Engineer: The target is a WGR domain-containing protein from Gammaproteobacteria.

Target sequence: MIVRWENEHDYYLAHLHQDMFGDWVLTRVWGQIGTQFGGIKHTLVSSLDEASILLDDIRHIQESRGMHKVLEADALESLPEPVRAQLQRELPF

Starting binder: MEELFDELIKKAEELMKEAEKLADDEMAKIVAEEKVKYRKITKILREIIKTSGDKKLKKLANDMMILIVANFKYFIEYLRKRKKKKQ

Computed backbone of the complex, before any changes:
């Protein structure tokens, strides 16, 4: 699951994924649009319920900053079917 | 968009080299497998960036590359902590 918020200058990404050990991780990345990231934070989550609470908190914060959601995707499901099938065979992410 | 993608590729390559240096025997196979997966994934993402007319898909591909770099940084921190424990 990938969510992106933007305003005119900044972006904020949230990615819920499993790491190489199968643990759930919420990865947050932020920075200025068109640049590399300014910051990264990884949070191990003990459950998907905890992840949902964190994602809801992030949404409230980004909305209070005047950011708007521009993307919400399960990363694989948002891709065209031929590309999705290819990535599904190869992605650990 | 392509300039940022190329910068992210360079960063990911640097992090992958560091992971190879930090990996012990037990982790070496995992690092090698991640390298193979990374190269296959980045070929697909670059093709999307170069050839797709879909701006939404290009943004997703670029965001996926940003997240690949972030995940390598996470993995590097794990390997560093692991190496300190074995000192």
């Amino acid at each position: 699951m990938i969510v992106r918020w933007e305003n005119e200058h900044d972006y904020y990404l949230a990615h819920l994924h499993q790491d190489m050990f199968g643990d759930w991780v919420l990865t947050r990345v932020w920075g200025q649009i068109g640049t590399q990231f300014g910051g990264i934070k990884h949070t191990l989550v003990s459950s998907l319920d905890e992840a949902s609470i964190l994602l809801d908190d992030i949404r409230h914060i980004q909305e209070s900053r005047g950011m708007h959601k521009v993307l919400e995707a399960d990363a694989l499901e948002s891709l065209p079917e031929p590309v999705r099938a290819q990535l599904q065979r190869e992605l650990p992410f | 968009m392509e300039e940022l993608f190329d910068e992210l590729i360079k960063k990911a390559e640097e992090l992958m080299k560091e992971a190879e240096k930090l990996a012990d025997d037990e982790m070496a196979k995992i690092v090698a497998e991640e390298k193979v997966k990374y190269r296959k994934i980045t070929k697909i993402l670059r093709e999307i960036i170069k050839t797709s007319g879909d701006k939404k898909l290009k943004k997703l591909a670029n965001d996926m590359m940003i997240l690949i770099v972030a995940n390598f940084k996470y993995f590097i921190e794990y390997l560093r902590k692991r190496k300190k424990k074995k000192q």

Analyst: All structures and binding outcomes here are predicted, not measured.

Engineer: Binder D63 forms a salt bridge with target R4 and touches L13, while binder I66 rests on target L13 and V29. Gain, loss or no change from D63→F + I66→F?

Analyst: A large predicted loss, with no reliable placement of the binder. Two aromatic rings on helix 3 may crowd the target's strands, though neither can be blamed alone.

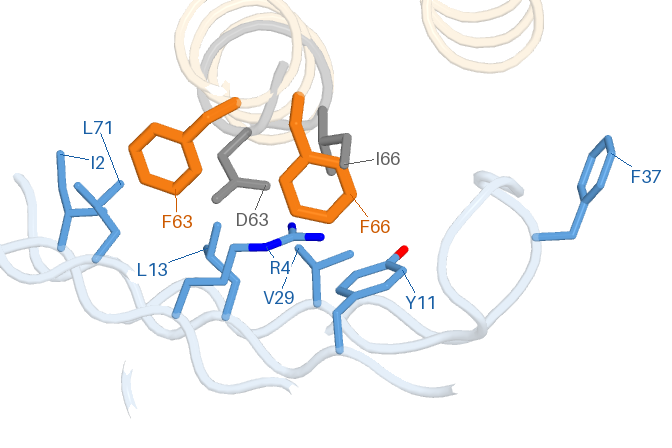
D63→F + I66→F near target R4, L13 and V29, with old side chains gray, new ones orange and target residues blue. Dashes in these pictures mark polar contacts in a single prediction; the description keeps to bonds found in a majority of the models.

Engineer: Binder E34 has no steady partner; Y74 hydrogen-bonds to target D19 and contacts V25 and H42. With E34→Y + Y74→Q, which way would binding move?

Analyst: Downward, the prediction says. Y34 reaches target M20, but Q74 keeps only target H42. Losing the ring and hydrogen bond at 74 probably outweighs the addition.

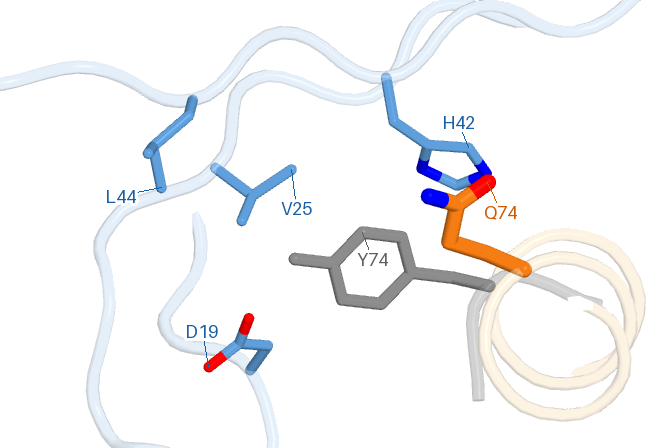
Y74→Q beside target D19, V25 and H42.

Engineer: Binder M64 grazes target I2 and L91, and N71 hydrogen-bonds to target H17. Is the M64→L + N71→H design worse than the current lead?

Analyst: No, it is predicted to be equivalent. L64 meets target F93 and binder K37 gains target E90, while H71 loses the hydrogen bond and only brushes target M20. These changes may cancel, and the starting design stays.

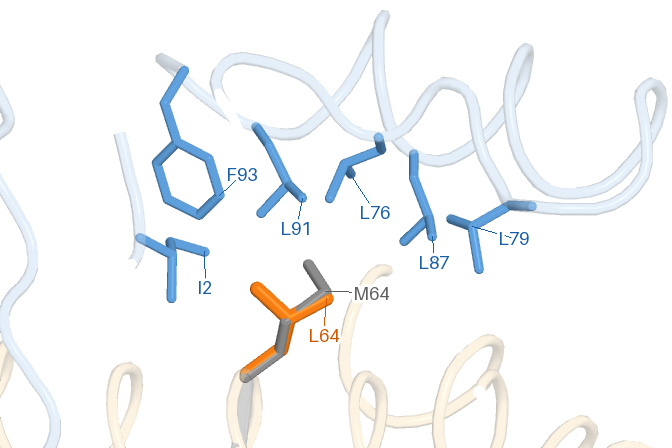
M64→L among target I2, L91 and F93.

Engineer: On helix 2, binder K40 lies against target E90, and I41 against target L91. Does K40→V + I41→L make a better binder?

Analyst: Yes, as modelled, and both substitutions carry forward. V40 covers target E90 and L91, and L41 reaches target L76. Binder V36 and K37 gain target P92 and F93 respectively, and K43 forms a salt bridge with target E90, though binder L57 loses target L79. Helix 2 seems to fit the target's largely hydrophobic tail better.

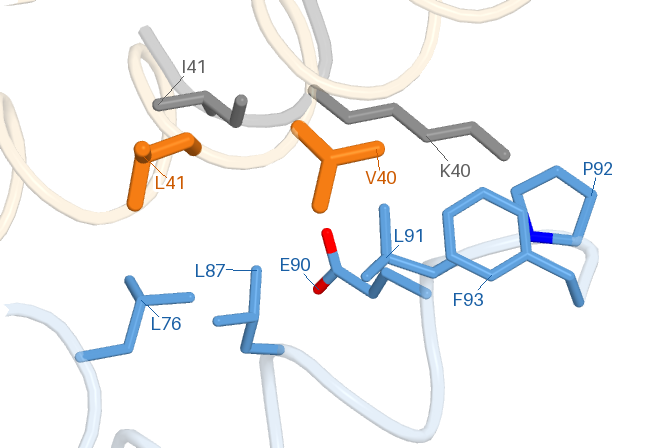
K40→V + I41→L near target L76, E90 and L91.

Engineer: Binder M64 now sits against target L76 and L79. Gain, loss or no change from M64→G?

Analyst: A predicted loss. Glycine holds no steady contact, and helix 2 loses target P92 and F93, although binder K59 gains target R4. Removing the side chain probably leaves a gap and may loosen helix 3.

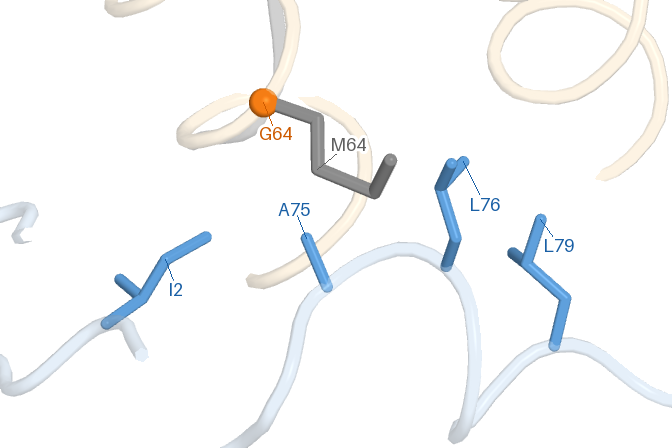
M64→G beside target L76 and L79.

Engineer: Binder A70 touches target I40 and makes a backbone hydrogen bond to target H42, which Y74 also contacts. Where would A70→N + Y74→S take binding?

Analyst: Sharply downward in the prediction, with no dependable bound arrangement. Asparagine may be too large where alanine approaches closely, and serine too small to replace the ring.

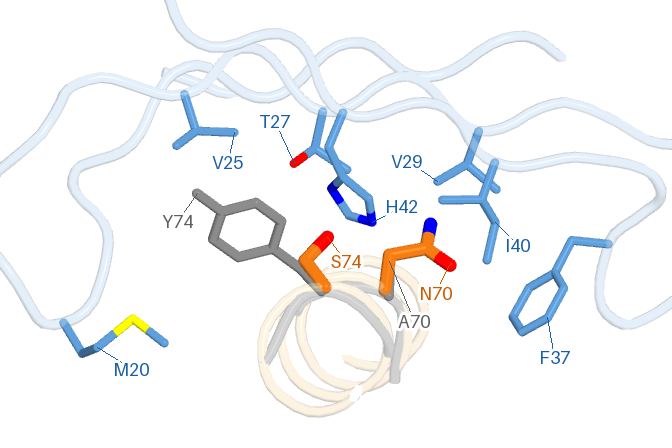
A70→N + Y74→S overlaid on the current lead's pose, near target V25, I40 and H42.

Engineer: Binder K37 contacts target F93, and L67 lies on target I2 and H15. Is K37→M + L67→R worse than the current lead?

Analyst: Yes, it is predicted to be far worse, and its placement is uncertain. Burying a charge at 67 is a plausible cause, but this pair doesn't isolate it.

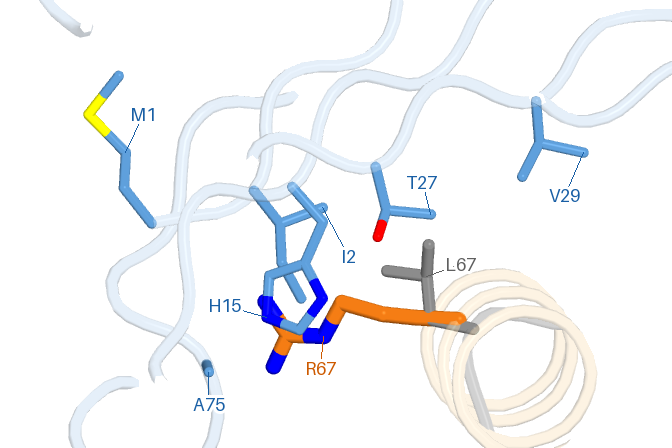
L67→R overlaid on the current lead's pose, near target I2 and H15.

Engineer: Binder L4, on helix 1, covers the target loop G34, T35 and Q36; I66 meets target L13 and V29. Does L4→A + I66→N improve the binder?

Analyst: No, computed binding is much worse. Both new residues merely skim target Q36, and binder K73 loses target F37. Shortening one hydrophobic side chain and making another polar likely weakens both patches.

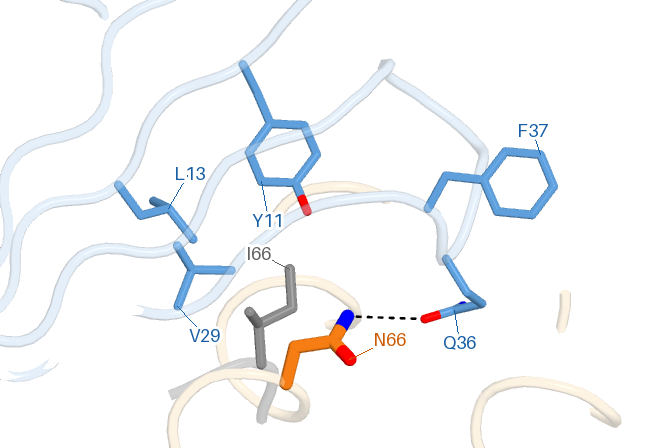
I66→N near target L13, V29 and Q36.

Engineer: Gain, loss or no change from L67→K + Y74→I, replacing the leucine on target I2 and H15 and the tyrosine bonded to target D19?

Analyst: A large predicted loss, without a trustworthy complex. Lysine may bring charge into a sheltered spot, and isoleucine cannot supply tyrosine's hydrogen bond.

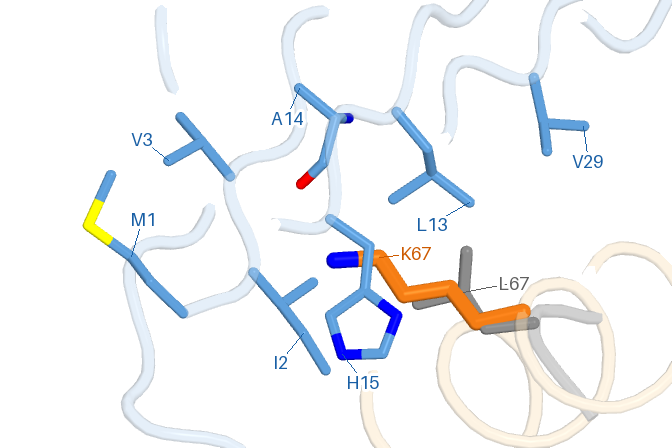
L67→K overlaid on the current lead's pose, near target I2, L13 and H15.

Engineer: Binder D63 pairs with target R4, and I66 covers target L13 and V29. If the current lead acquires D63→E + I66→D, which way does binding move?

Analyst: Far downward, by prediction, and no clear docking emerges. Glutamate preserves the charge at 63, so I suspect the aspartate facing hydrophobic residues, though glutamate's extra length could matter.

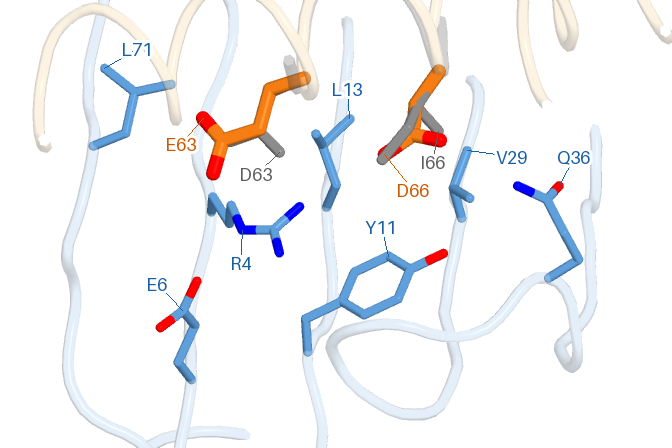
D63→E + I66→D near target R4, L13 and V29.

Engineer: L67→E changes only the residue lying on target I2 and H15. Is this design worse?

Analyst: Yes, far worse as computed, with no convincing bound position. One substitution suffices here. Together with the arginine and lysine designs, it suggests this site needs hydrophobic packing and tolerates neither charge.

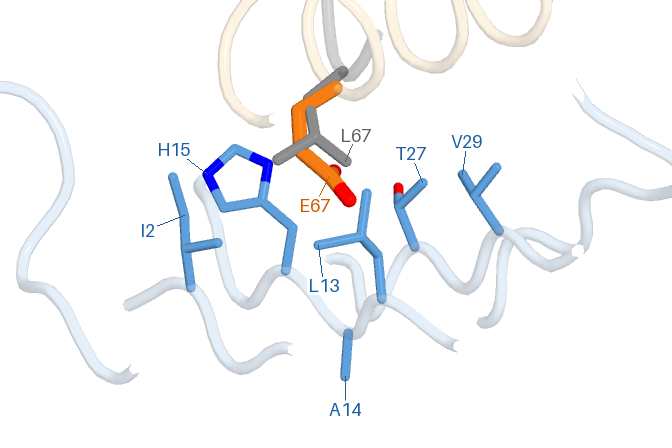
L67→E overlaid on the current lead's pose, near target I2, H15 and V29.

Engineer: Binder I44 touches target Q86 and L87, and I66 still sits on target L13 and V29. Does I44→A + I66→M make a better binder?

Analyst: No, a worse one is expected. A44 shifts to target V83 and M66 to target Y11, while contacts with target A73, P92 and F93 disappear elsewhere. Both replacements are nonpolar, so size and shape probably matter too.

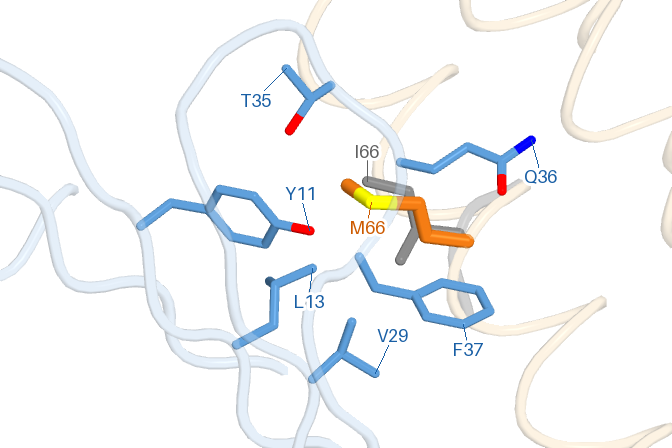
I66→M among target Y11, L13 and V29.

Engineer: Binder N71 hydrogen-bonds to target H17. Gain, loss or no change from N71→Y?

Analyst: A predicted gain, and it joins the current lead. Tyrosine lies against target H17 and D19 and hydrogen-bonds to the backbone of target M20. Binder E34 also gains target M20, and L41 gains target L87. The ring apparently adds packing while carrying a polar group farther than asparagine can.

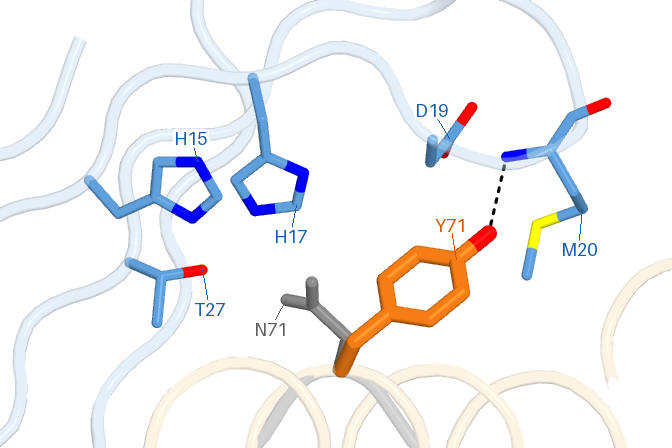
N71→Y beside target H17, D19 and M20.

Engineer: Binder D63 holds its salt bridge to target R4, and Y78 leans on target F21. Where would D63→A + Y78→Q move binding?

Analyst: Probably nowhere; the prediction stays about level, so the current lead stands. A63 keeps target L13 without the salt bridge, Q78 hardly reaches target F21, and binder K59 meets target V70 while nearing the like-charged R4. The contacts don't readily explain the tie, but the salt bridge appears dispensable.

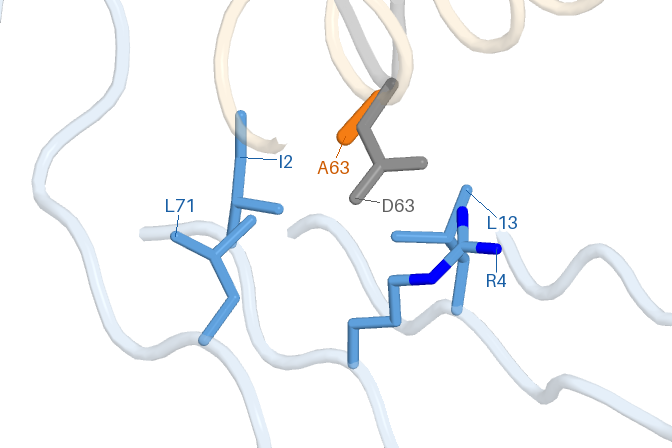
D63→A near target R4 and L13.

Engineer: Binder Y71 and Y74 both touch target D19, hydrogen-bonding to target M20 and D19 respectively. Is Y71→W + Y74→E worse than the current lead?

Analyst: Yes, much worse in the model, which cannot place it reliably. Glutamate may repel target D19, and tryptophan may not fit where tyrosine does.

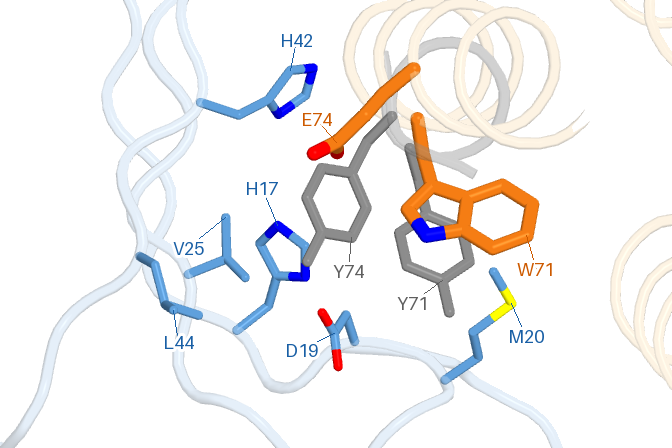
Y71→W + Y74→E near target H17, D19 and H42.

Engineer: Binder K59 lacks a steady partner, and F75 contacts target M20. Does K59→L + F75→M improve binding?

Analyst: Yes, it is predicted to, and both are kept. L59 settles against target R4 and L71, while M75 retains target M20. Leucine plausibly adds packing and removes a positive charge near the arginine, though methionine may contribute too.

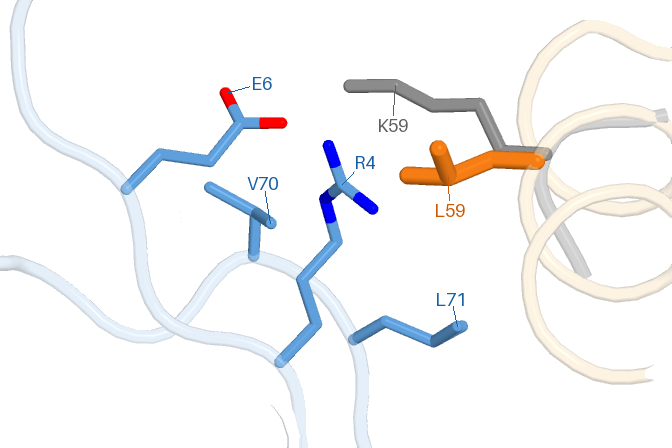
K59→L beside target R4 and L71.

Engineer: Binder L41 spans target L76 and L87, and D63 contacts target R4 and L13. Gain, loss or no change from L41→V + D63→W?

Analyst: A large computed loss. V41 keeps only target L87. W63 meets target R4, V70 and L71, giving up L13 and the salt bridge. Binder L59 loses target R4, and helix 2 sheds contacts with target L91 and F93. Tryptophan's bulk may displace its neighbours while valine falls short.

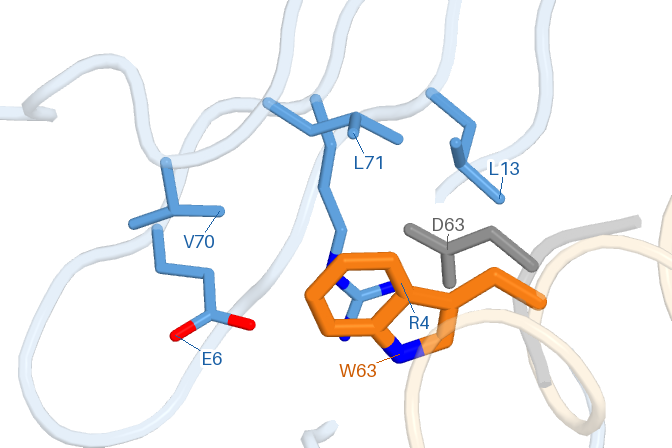
D63→W among target R4, V70 and L71.

Engineer: Binder L4 rests on target G34 through Q36, and Y74 on target D19, V25 and H42. Which way would L4→E + Y74→D move binding?

Analyst: Downward, as predicted. E4 only grazes the loop and D74 keeps just target H42, although binder M27 gains target M20. Both acidic replacements probably sacrifice useful packing.

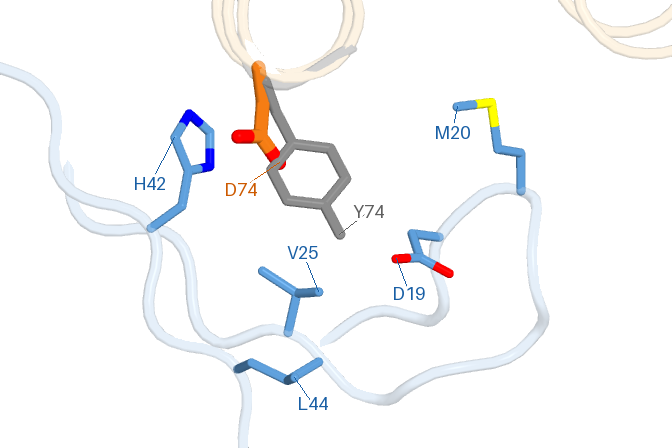
Y74→D near target D19, V25 and H42.

Engineer: Which design is best overall?

Analyst: The one carrying K40→V + I41→L + K59→L + N71→Y + F75→M, predicted to bind far better than the start, with a confidently modelled interface.

Final binder: MEELFDELIKKAEELMKEAEKLADDEMAKIVAEEKVKYRVLTKILREIIKTSGDKKLKLLANDMMILIVAYFKYMIEYLRKRKKKKQ

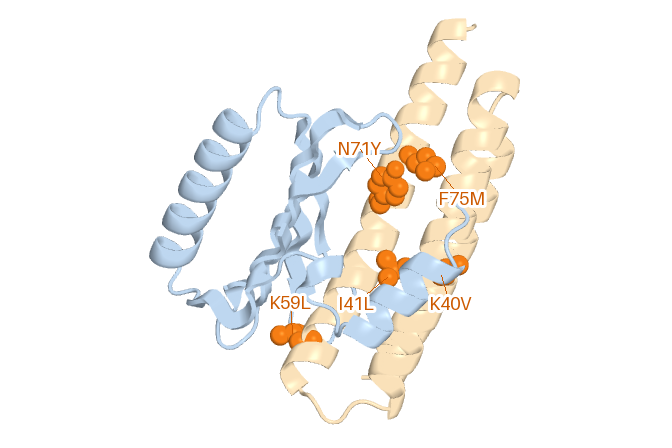
The final complex, with the target pale blue, the binder pale orange and side chains changed from the start as orange spheres.

Engineer: What does this target want from a binder?

Analyst: The predictions favor a largely hydrophobic helix 3 face against the target's strands: isoleucine at 66 on target L13 and V29, leucine at 67 on target I2 and H15, and probably a small residue at 70. Tyrosines at 71 and 74 suit the more polar patch around target D19, combining packing with hydrogen bonds. Leucine at 59 and methionine at 75 are favored together.

Against the target's helical tail, they favor valine at 40 with leucine at 41, isoleucine at 44 and a substantial nonpolar side chain at 64. Binder L4 covers the loop around target Q36.

They disfavor charge at 67 and glycine at 64. Paired substitutions also argue, less directly, against polar residues at 66, replacing Y74, and bulky aromatics at 63, where fit seems to matter more than the salt bridge.